# Pairing a minibinder with the strand edges of a GOLD domain

An exposed β-strand edge offers backbone hydrogen bonds to almost any extended peptide. To recognize one in particular, a binder must also match the hydrophobic and charged side chains that flank it. Here the target is a GOLD domain-containing protein from *Meloidogyne*, and the binder is a 74-residue miniprotein. All structures and effects below are computed predictions, untested by experiment.

Target sequence: MWLFNYFSLLILFIFNCWGDQQLPESVTPPIQTPPQQEEIIMAIFVPAGKVECIYQPIVNLKYNSFEVDYQVIEGGENDISFILKSPSGIIIASEQQKTDGSHKIILDEPNHGRGDYAFCFDNSFSYSSDKRVYILIEF

Starting binder: MSRYKLSEAKPVEDDDDKLVMEITSEETGETVKRVASYFDEDENVYHFERDLRMLNDSGRYVSFELEARVRLEQ

Computed backbone of the complex, before any changes:
Amino acid sequence: MWLFNYFSLLILFIFNCWGDQQLPESVTPPIQTPPQQEEIIMAIFVPAGKVECIYQPIVNLKYNSFEVDYQVIEGGENDISFILKSPSGIIIASEQQKTDGSHKIILDEPNHGRGDYAFCFDNSFSYSSDKRVYILIEF
Amino acid sequence: MSRYKLSEAKPVEDDDDKLVMEITSEETGETVKRVASYFDEDENVYHFERDLRMLNDSGRYVSFELEARVRLEQ
């Protein structure tokens, strides 16, 4: 995955400065099949005392599994509680006050399936320390 | 607790060679769109890179940094 790289992400928020317009530009060729996501990288700010959940639809039949990795990159004791829920609401993982974690999910297992997965980052135990959490989802 | 739903990457309606991802706050209904930053022709992969802010369920801004690699393969 990382061999196919990556990092040359440049830009900035076209939407933030000029991106209130999407001028029509007819460009070939059109994208005619659903794109296949390979990885999603996020950094999320989780305020002290709060829980923030990210829902990602994982429905494409080409996916057989995904891996989610998280790591607290700044804030307090560098700890966060993590809950991973299946589309049916089954808790697949529950980790309390960890610096990082990694979970590989096989979609065809009975309690997993396809649909909206929930990645919840729980900082409710912290009185004053906001956390920044790095999240990597690989398909 | 705040809940944010990501879309899968999808084509921009009036620009067939660009992809967009959306993030929707379930509590506020706010939706933010991010268009892919560039397309890597050698690997046939779209790269997303964005820094964005959304309101949480307490009315405070929280920040996201989002990057995604998306392949066009069938």
């Amino acid at each position: 995955m990382w061999l196919f790289n990556y990092f040359s992400l440049l830009i900035l928020f076209i939407f933030n400065c000029w991106g209130d317009q999407q001028l029509p530009e007819s460009v070939t060729p059109p994208i005619q099949t659903p794109p296949q996501q390979e990885e999603i990288i996020m950094a999320i700010f989780v305020p002290a005392g709060k829980v923030e959940c990210i829902y990602q639809p994982i429905v494409n039949l080409k996916y057989n599994s995904f891996e989610v990795d998280y790591q607290v990159i700044e804030g307090g004791e560098n700890d966060i509680s993590f809950i991973l829920k299946s589309p049916s609401g089954i808790i697949i993982a529950s980790e309390q006050q960890k610096t990082d974690g990694s979970h590989k999910i096989i979609l065809d297992e009975p309690n997993h399936g396809r649909g909206d997965y929930a990645f919840c980052f729980d900082n409710s135990f912290s009185y004053s320390s906001d956390k920044r959490v790095y999240i990597l989802i690989e398909f | 607790m705040s809940r944010y739903k990501l879309s899968e990457a999808k084509p921009v309606e009036d620009d067939d060679d660009k992809l967009v991802m959306e993030i929707t706050s379930e509590e506020t209904g706010e939706t933010v769109k991010r268009v892919a930053s560039y397309f890597d022709e050698d690997e046939n992969v779209y790269h997303f890179e964005r820094d964005l802010r959304m309101l949480n369920d307490s009315g405070r801004y929280v920040s996201f940094e989002l990057e995604a690699r998306v392949r066009l393969e069938q």

The binder's first strand pairs with target V51 to Y55, and its sixth strand runs along target Q36 to F45. Residues belong to the binder unless labelled as the target's. Each variant is compared with its parent, the best design so far.

## 1. Y4F+S7L+D51F+L52I

On the first strand, Y4 pairs with the target backbone and hydrogen-bonds to target E52. Loop residue S7 only grazes the target, while D51 and L52 make no lasting contact. The set is likely to be very detrimental to binding. No reliable complex emerges, so contacts cannot identify the cause.

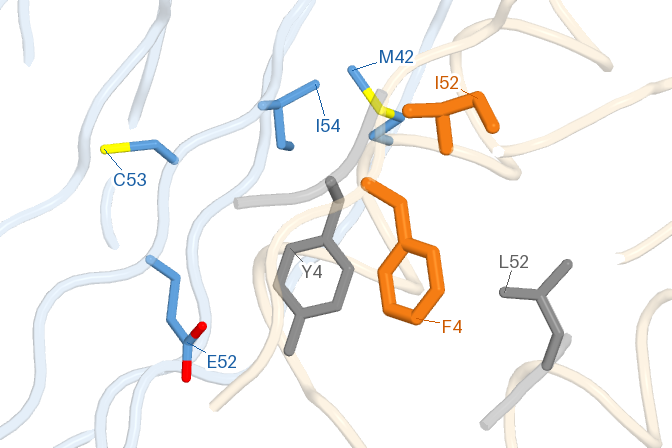
Y4F and L52I laid onto the parent's pose near target E52 and I54, with old side chains gray, new ones orange and target residues blue. These views use one predicted model apiece and draw its polar contacts as dashes; only those that persist from model to model count as bonds in the text.

## 2. R69L

On the sixth strand, R69 pairs with target E38 and E39 and forms a salt bridge with the former. The variant is predicted to bind less strongly than the parent. Leucine still touches target E39, but the salt bridge and backbone bonds disappear and the pose shifts. A hydrocarbon probably suits this acidic patch poorly.

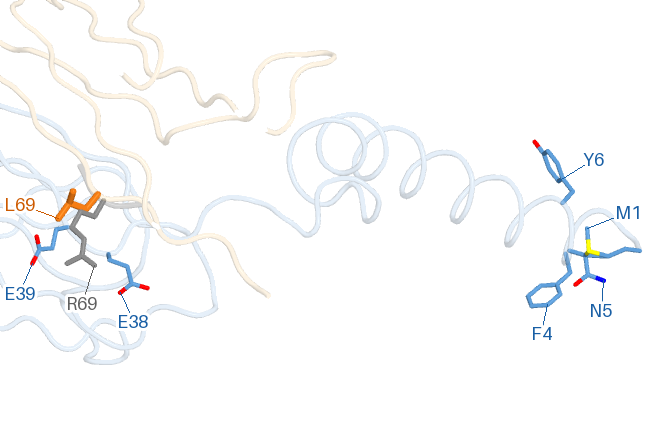
R69L with target E38 and E39.

## 3. E8D+A9D+K33R+F48Y

In the loop after the first strand, E8 rests on target Q37 and P57, and the A9 backbone bonds to target Q37. K33 and F48 have no regular target partners. With these swaps, the modelled complex weakens. D9 reaches target P57 to N60, but S63 loses its pairing with target F45. The new loop contacts may come at the sixth strand's expense.

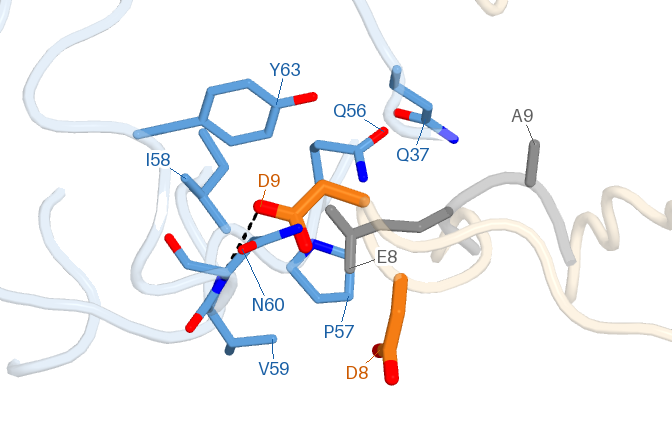
A9D and E8D near target Q37, P57 and N60, with the parent laid onto the new pose.

## 4. R34Q+E43V+V70A

Only V70, on the sixth strand, steadily touches the target, at its P35 and Q37. The predicted verdict is a large setback. The binder cannot be placed with confidence. Alanine may leave too little surface for packing, though the other swaps could contribute.

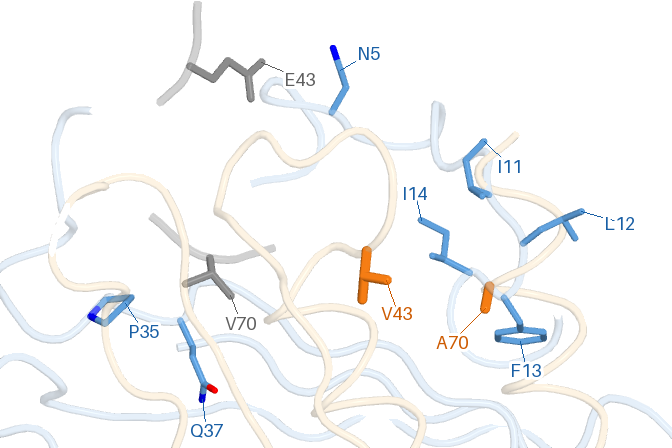
V70A and E43V laid onto the parent's pose, with target residues including P35 and Q37.

## 5. V70T

This swap alone replaces a methyl with a hydroxyl where V70 meets target P35 and Q37. It is likely to be detrimental to binding. Threonine keeps both contacts, but E8 and A9 lose theirs with target Q37. Since the shape hardly changes, the position seems to prefer a nonpolar side chain.

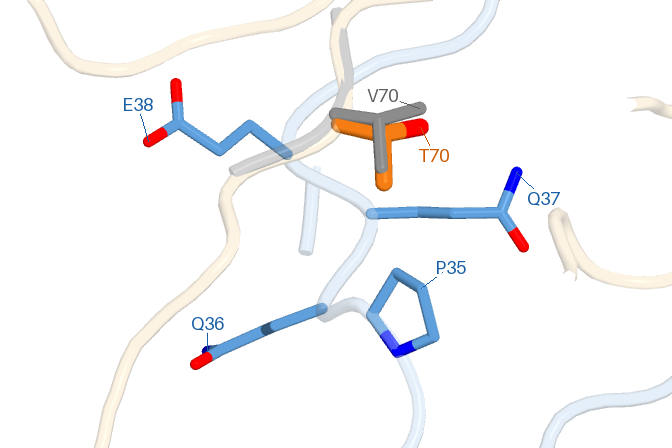
V70T beside target P35 and Q37.

## 6. D17M

D17 lies in a loop with no stable target contact. This variant is expected to bind less strongly than the parent. Methionine merely brushes target T28 to I31, while S63 loses its pairing with target F45. The local contacts offer no clear explanation.

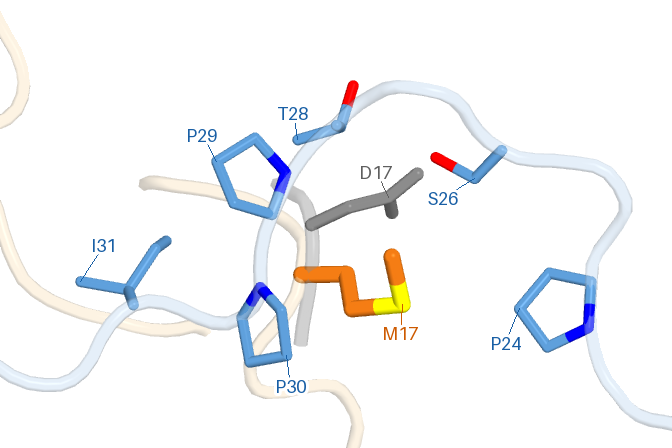
D17M near target T28 to I31, with the parent laid onto the new pose.

## 7. E67T

Midway along the sixth strand, E67 pairs with and lies against target I41. Owing to E67T, the predicted complex strengthens, and this variant becomes the parent. Threonine keeps both interactions. Elsewhere K5 gains target P57, although S2, L6 and L66 lose contacts. A plausible reason for the gain is that β-branched threonine favors strand geometry and removes a charge from beside a hydrophobic residue.

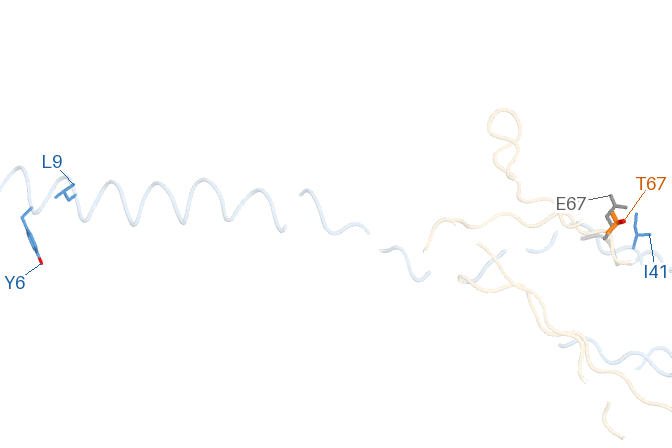
E67T beside target I41.

## 8. K5Y+S7H+E22S

On the first strand, K5 lies against target Y55 and P57 and forms a salt bridge with target D116. S7 skims the target, and E22 has no steady contact. The prediction is an improvement, and all three swaps are carried forward. Y5 keeps the packing and both touches and hydrogen-bonds to target D116, while H7 and S22 remain peripheral. A ring with a polar tip plausibly suits this mixed surface, though its effect is not isolated.

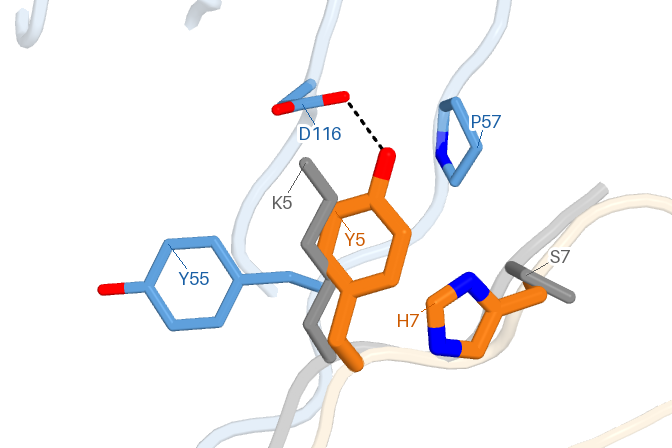
K5Y and S7H with target Y55, P57 and D116.

## 9. V62L+L66F+R69K+E73Q

Along the sixth strand, V62 touches target F45, L66 grazes target M42, and R69 bridges to target E38. Just beyond, E73 bridges to target K62. Together the swaps are likely to harm binding. L62 keeps its contact and F66 settles on target M42, but both salt bridges vanish. Their loss may outweigh the added packing, and lysine does not reproduce arginine's interaction despite sharing its charge.

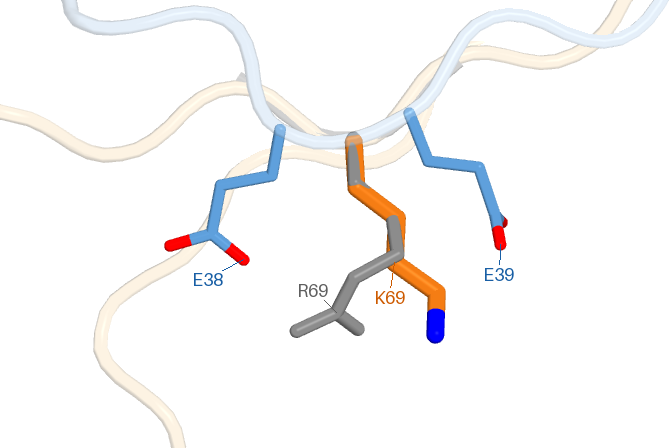
R69K with target E38 and E39.

## 10. R3K+L6N+D14H

On the first strand, R3 touches target Y55, and L6 sits against target I40 and Q56. Loop residue D14 has no lasting partner. The variant is predicted to bind far less strongly than the parent. K3 keeps its contact, while N6 hydrogen-bonds to target Q56 but leaves target I40. Lost hydrophobic packing is the likeliest cause.

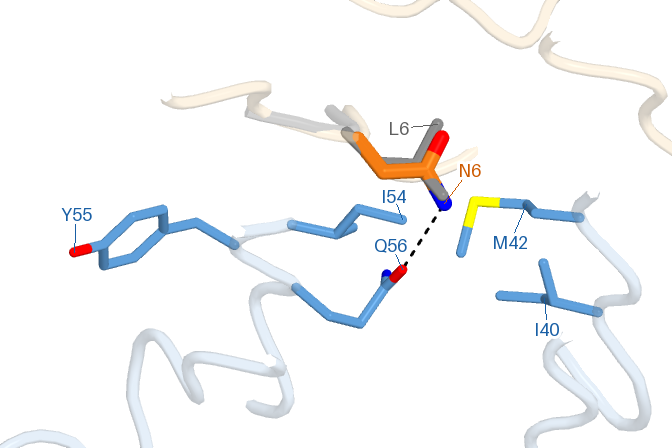
L6N among target I40, M42 and Q56.

## 11. Y5F+L6Y+R60Y

Y5 hydrogen-bonds to target D116, L6 contacts target I40 and Q56, and R60 forms a salt bridge from the sixth strand to target D130. With these swaps, the modelled complex weakens sharply. There is no trustworthy pose to inspect, so a missing hydroxyl, crowding at position 6 and a lost charge all remain possible causes.

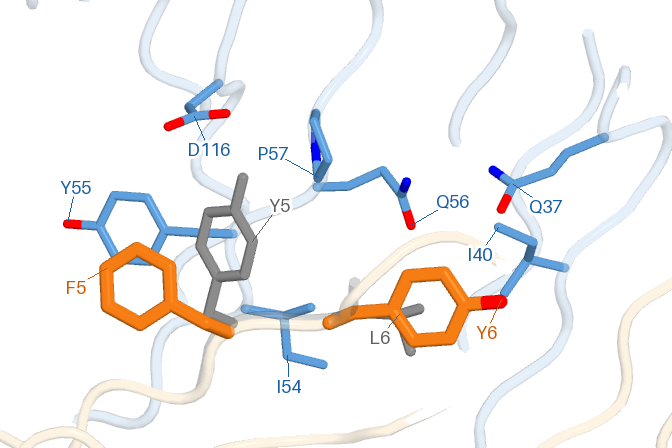
L6Y and Y5F laid onto the parent's pose near target I40, Y55 and D116.

## 12. I23M+E41P+S58D+V62I

Loop residue S58 hydrogen-bonds to target K50, and V62 rests on target F45. I23 hardly reaches target M42, and E41 has no steady contact. The computed result is an improvement, making this the parent. D58 forms a salt bridge with target K50, and I62 spreads across target F45, P47 and E52. F64 and L66 also gain packing on target I54 and M42, respectively. Charge pairing and fuller packing probably help, though M23 and P41 could act through the fold.

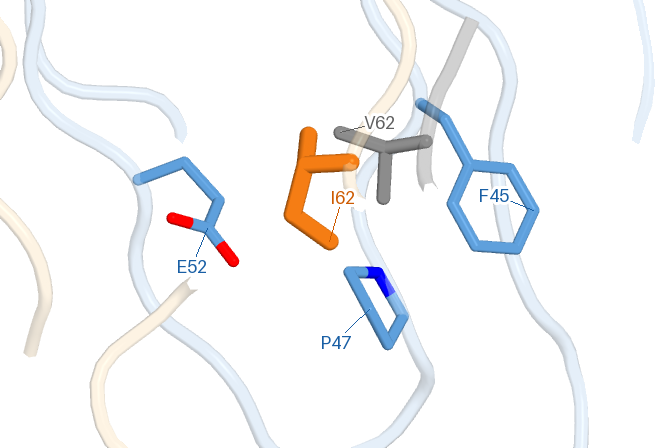
V62I with target F45, P47 and E52.

## 13. Y4F+E8Q+A9T+R71E

Y4 hydrogen-bonds to target E52, E8 touches target P57, A9 bonds to target Q37, and R71 forms a salt bridge with target E38. The combination is likely to be highly detrimental to binding. F4 keeps its backbone pairing but loses target E52, and E71 puts a negative charge beside target E38. Q8 takes over target Q37 from position 9, and Y5 loses target P57 and D116. Repulsion and the missing hydroxyl are both reasonable suspects.

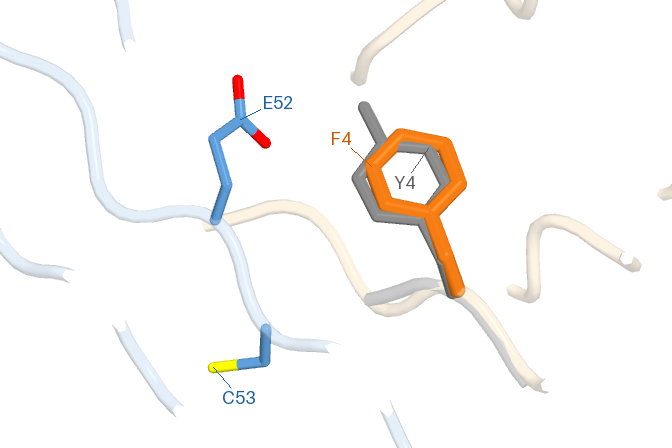
Y4F near target E52 and C53, with the parent laid onto the new pose.

## 14. E8D+Y46F+Y61D

E8 touches target P57, Y61 brushes target F45, and Y46 makes no regular contact. This variant is expected to bind much less strongly than the parent. No dependable pose is available to explain why. Aspartate, a poor strand former, might unsettle the sixth strand at position 61.

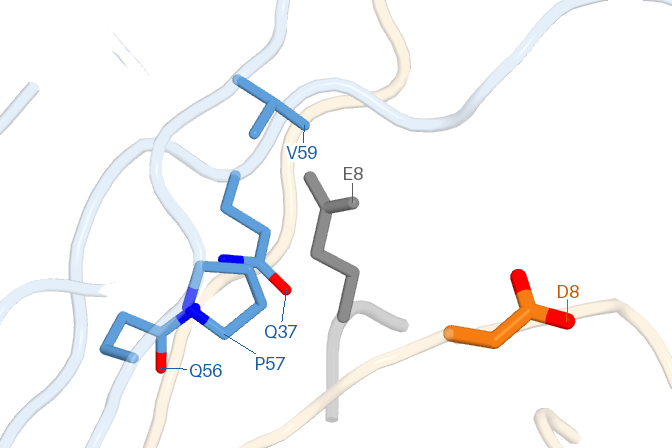
E8D laid onto the parent's pose near target Q37 and P57.

## 15. E65W

On the sixth strand, E65 pairs with and leans on target A43. Owing to E65W, the predicted complex weakens. The backbone pairing survives but the packing goes, and I62 and L66 also lose contacts. The bulky ring may disturb how the strand sits.

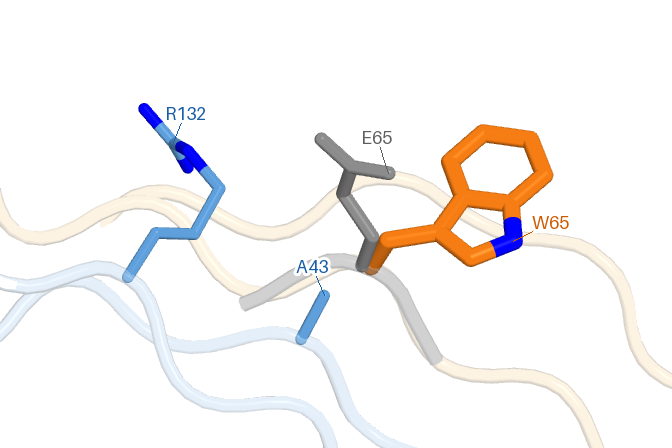
E65W with target A43 and R132.

## 16. N56K

On the fifth strand, N56 lightly touches target P47, K50 and E52. The predicted outcome is a large setback. Lysine gains a salt bridge with target E52, but Y4 loses its hold on that residue, and D58 loses its bridge to target K50. The new charge appears to compete with an existing network.

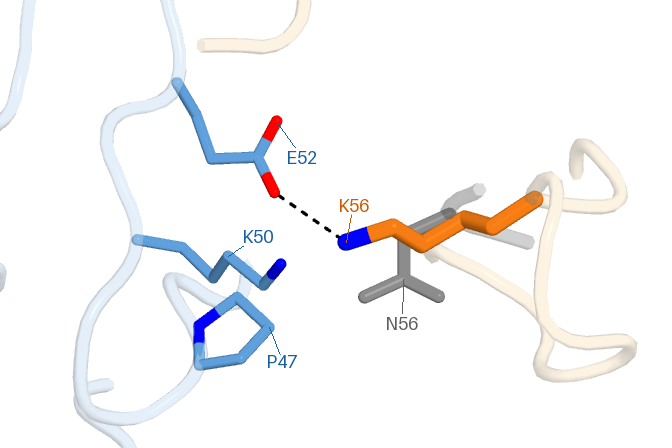
N56K with target P47, K50 and E52.

## What the target wants

The best design is variant 12, which carries K5Y+S7H+E22S+I23M+E41P+S58D+V62I+E67T. It is predicted to bind far better than the start, with a confidently modelled interface.

Final binder: MSRYYLHEAKPVEDDDDKLVMSMTSEETGETVKRVASYFDPDENVYHFERDLRMLNDDGRYISFELTARVRLEQ

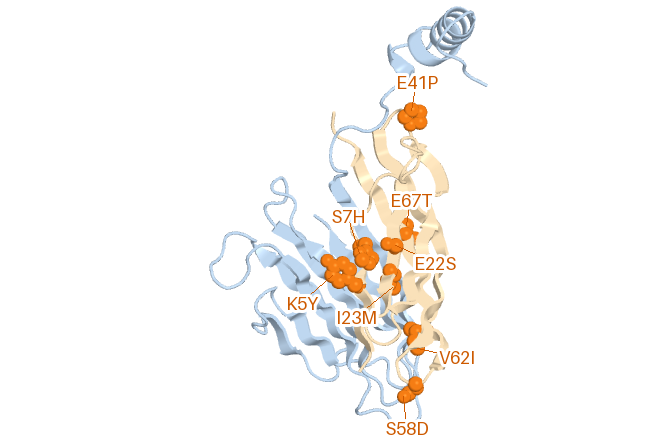
The final complex, with the target pale blue, the binder pale orange and side chains that differ from the start as orange spheres.

The predictions favor backbone pairing through the first and sixth strands, supported by nonpolar side chains: L6 against target I40 and M42, I62 against target F45 and P47, F64 against target I44 and I54, and V70 against target P35. Beside target I41, they prefer threonine to glutamate at position 67.

They also favor tyrosines at positions 4 and 5 for target E52 and D116, arginines at 69 and 71 for target E38, and aspartate at 58 for target K50. Apart from R69, these polar preferences rest on combined swaps and are less certain.

The predictions argue against polar replacements at positions 6 and 70, tryptophan at 65, lysine at 56 and an acid facing target E38. They also suggest judging every new contact by what it displaces elsewhere.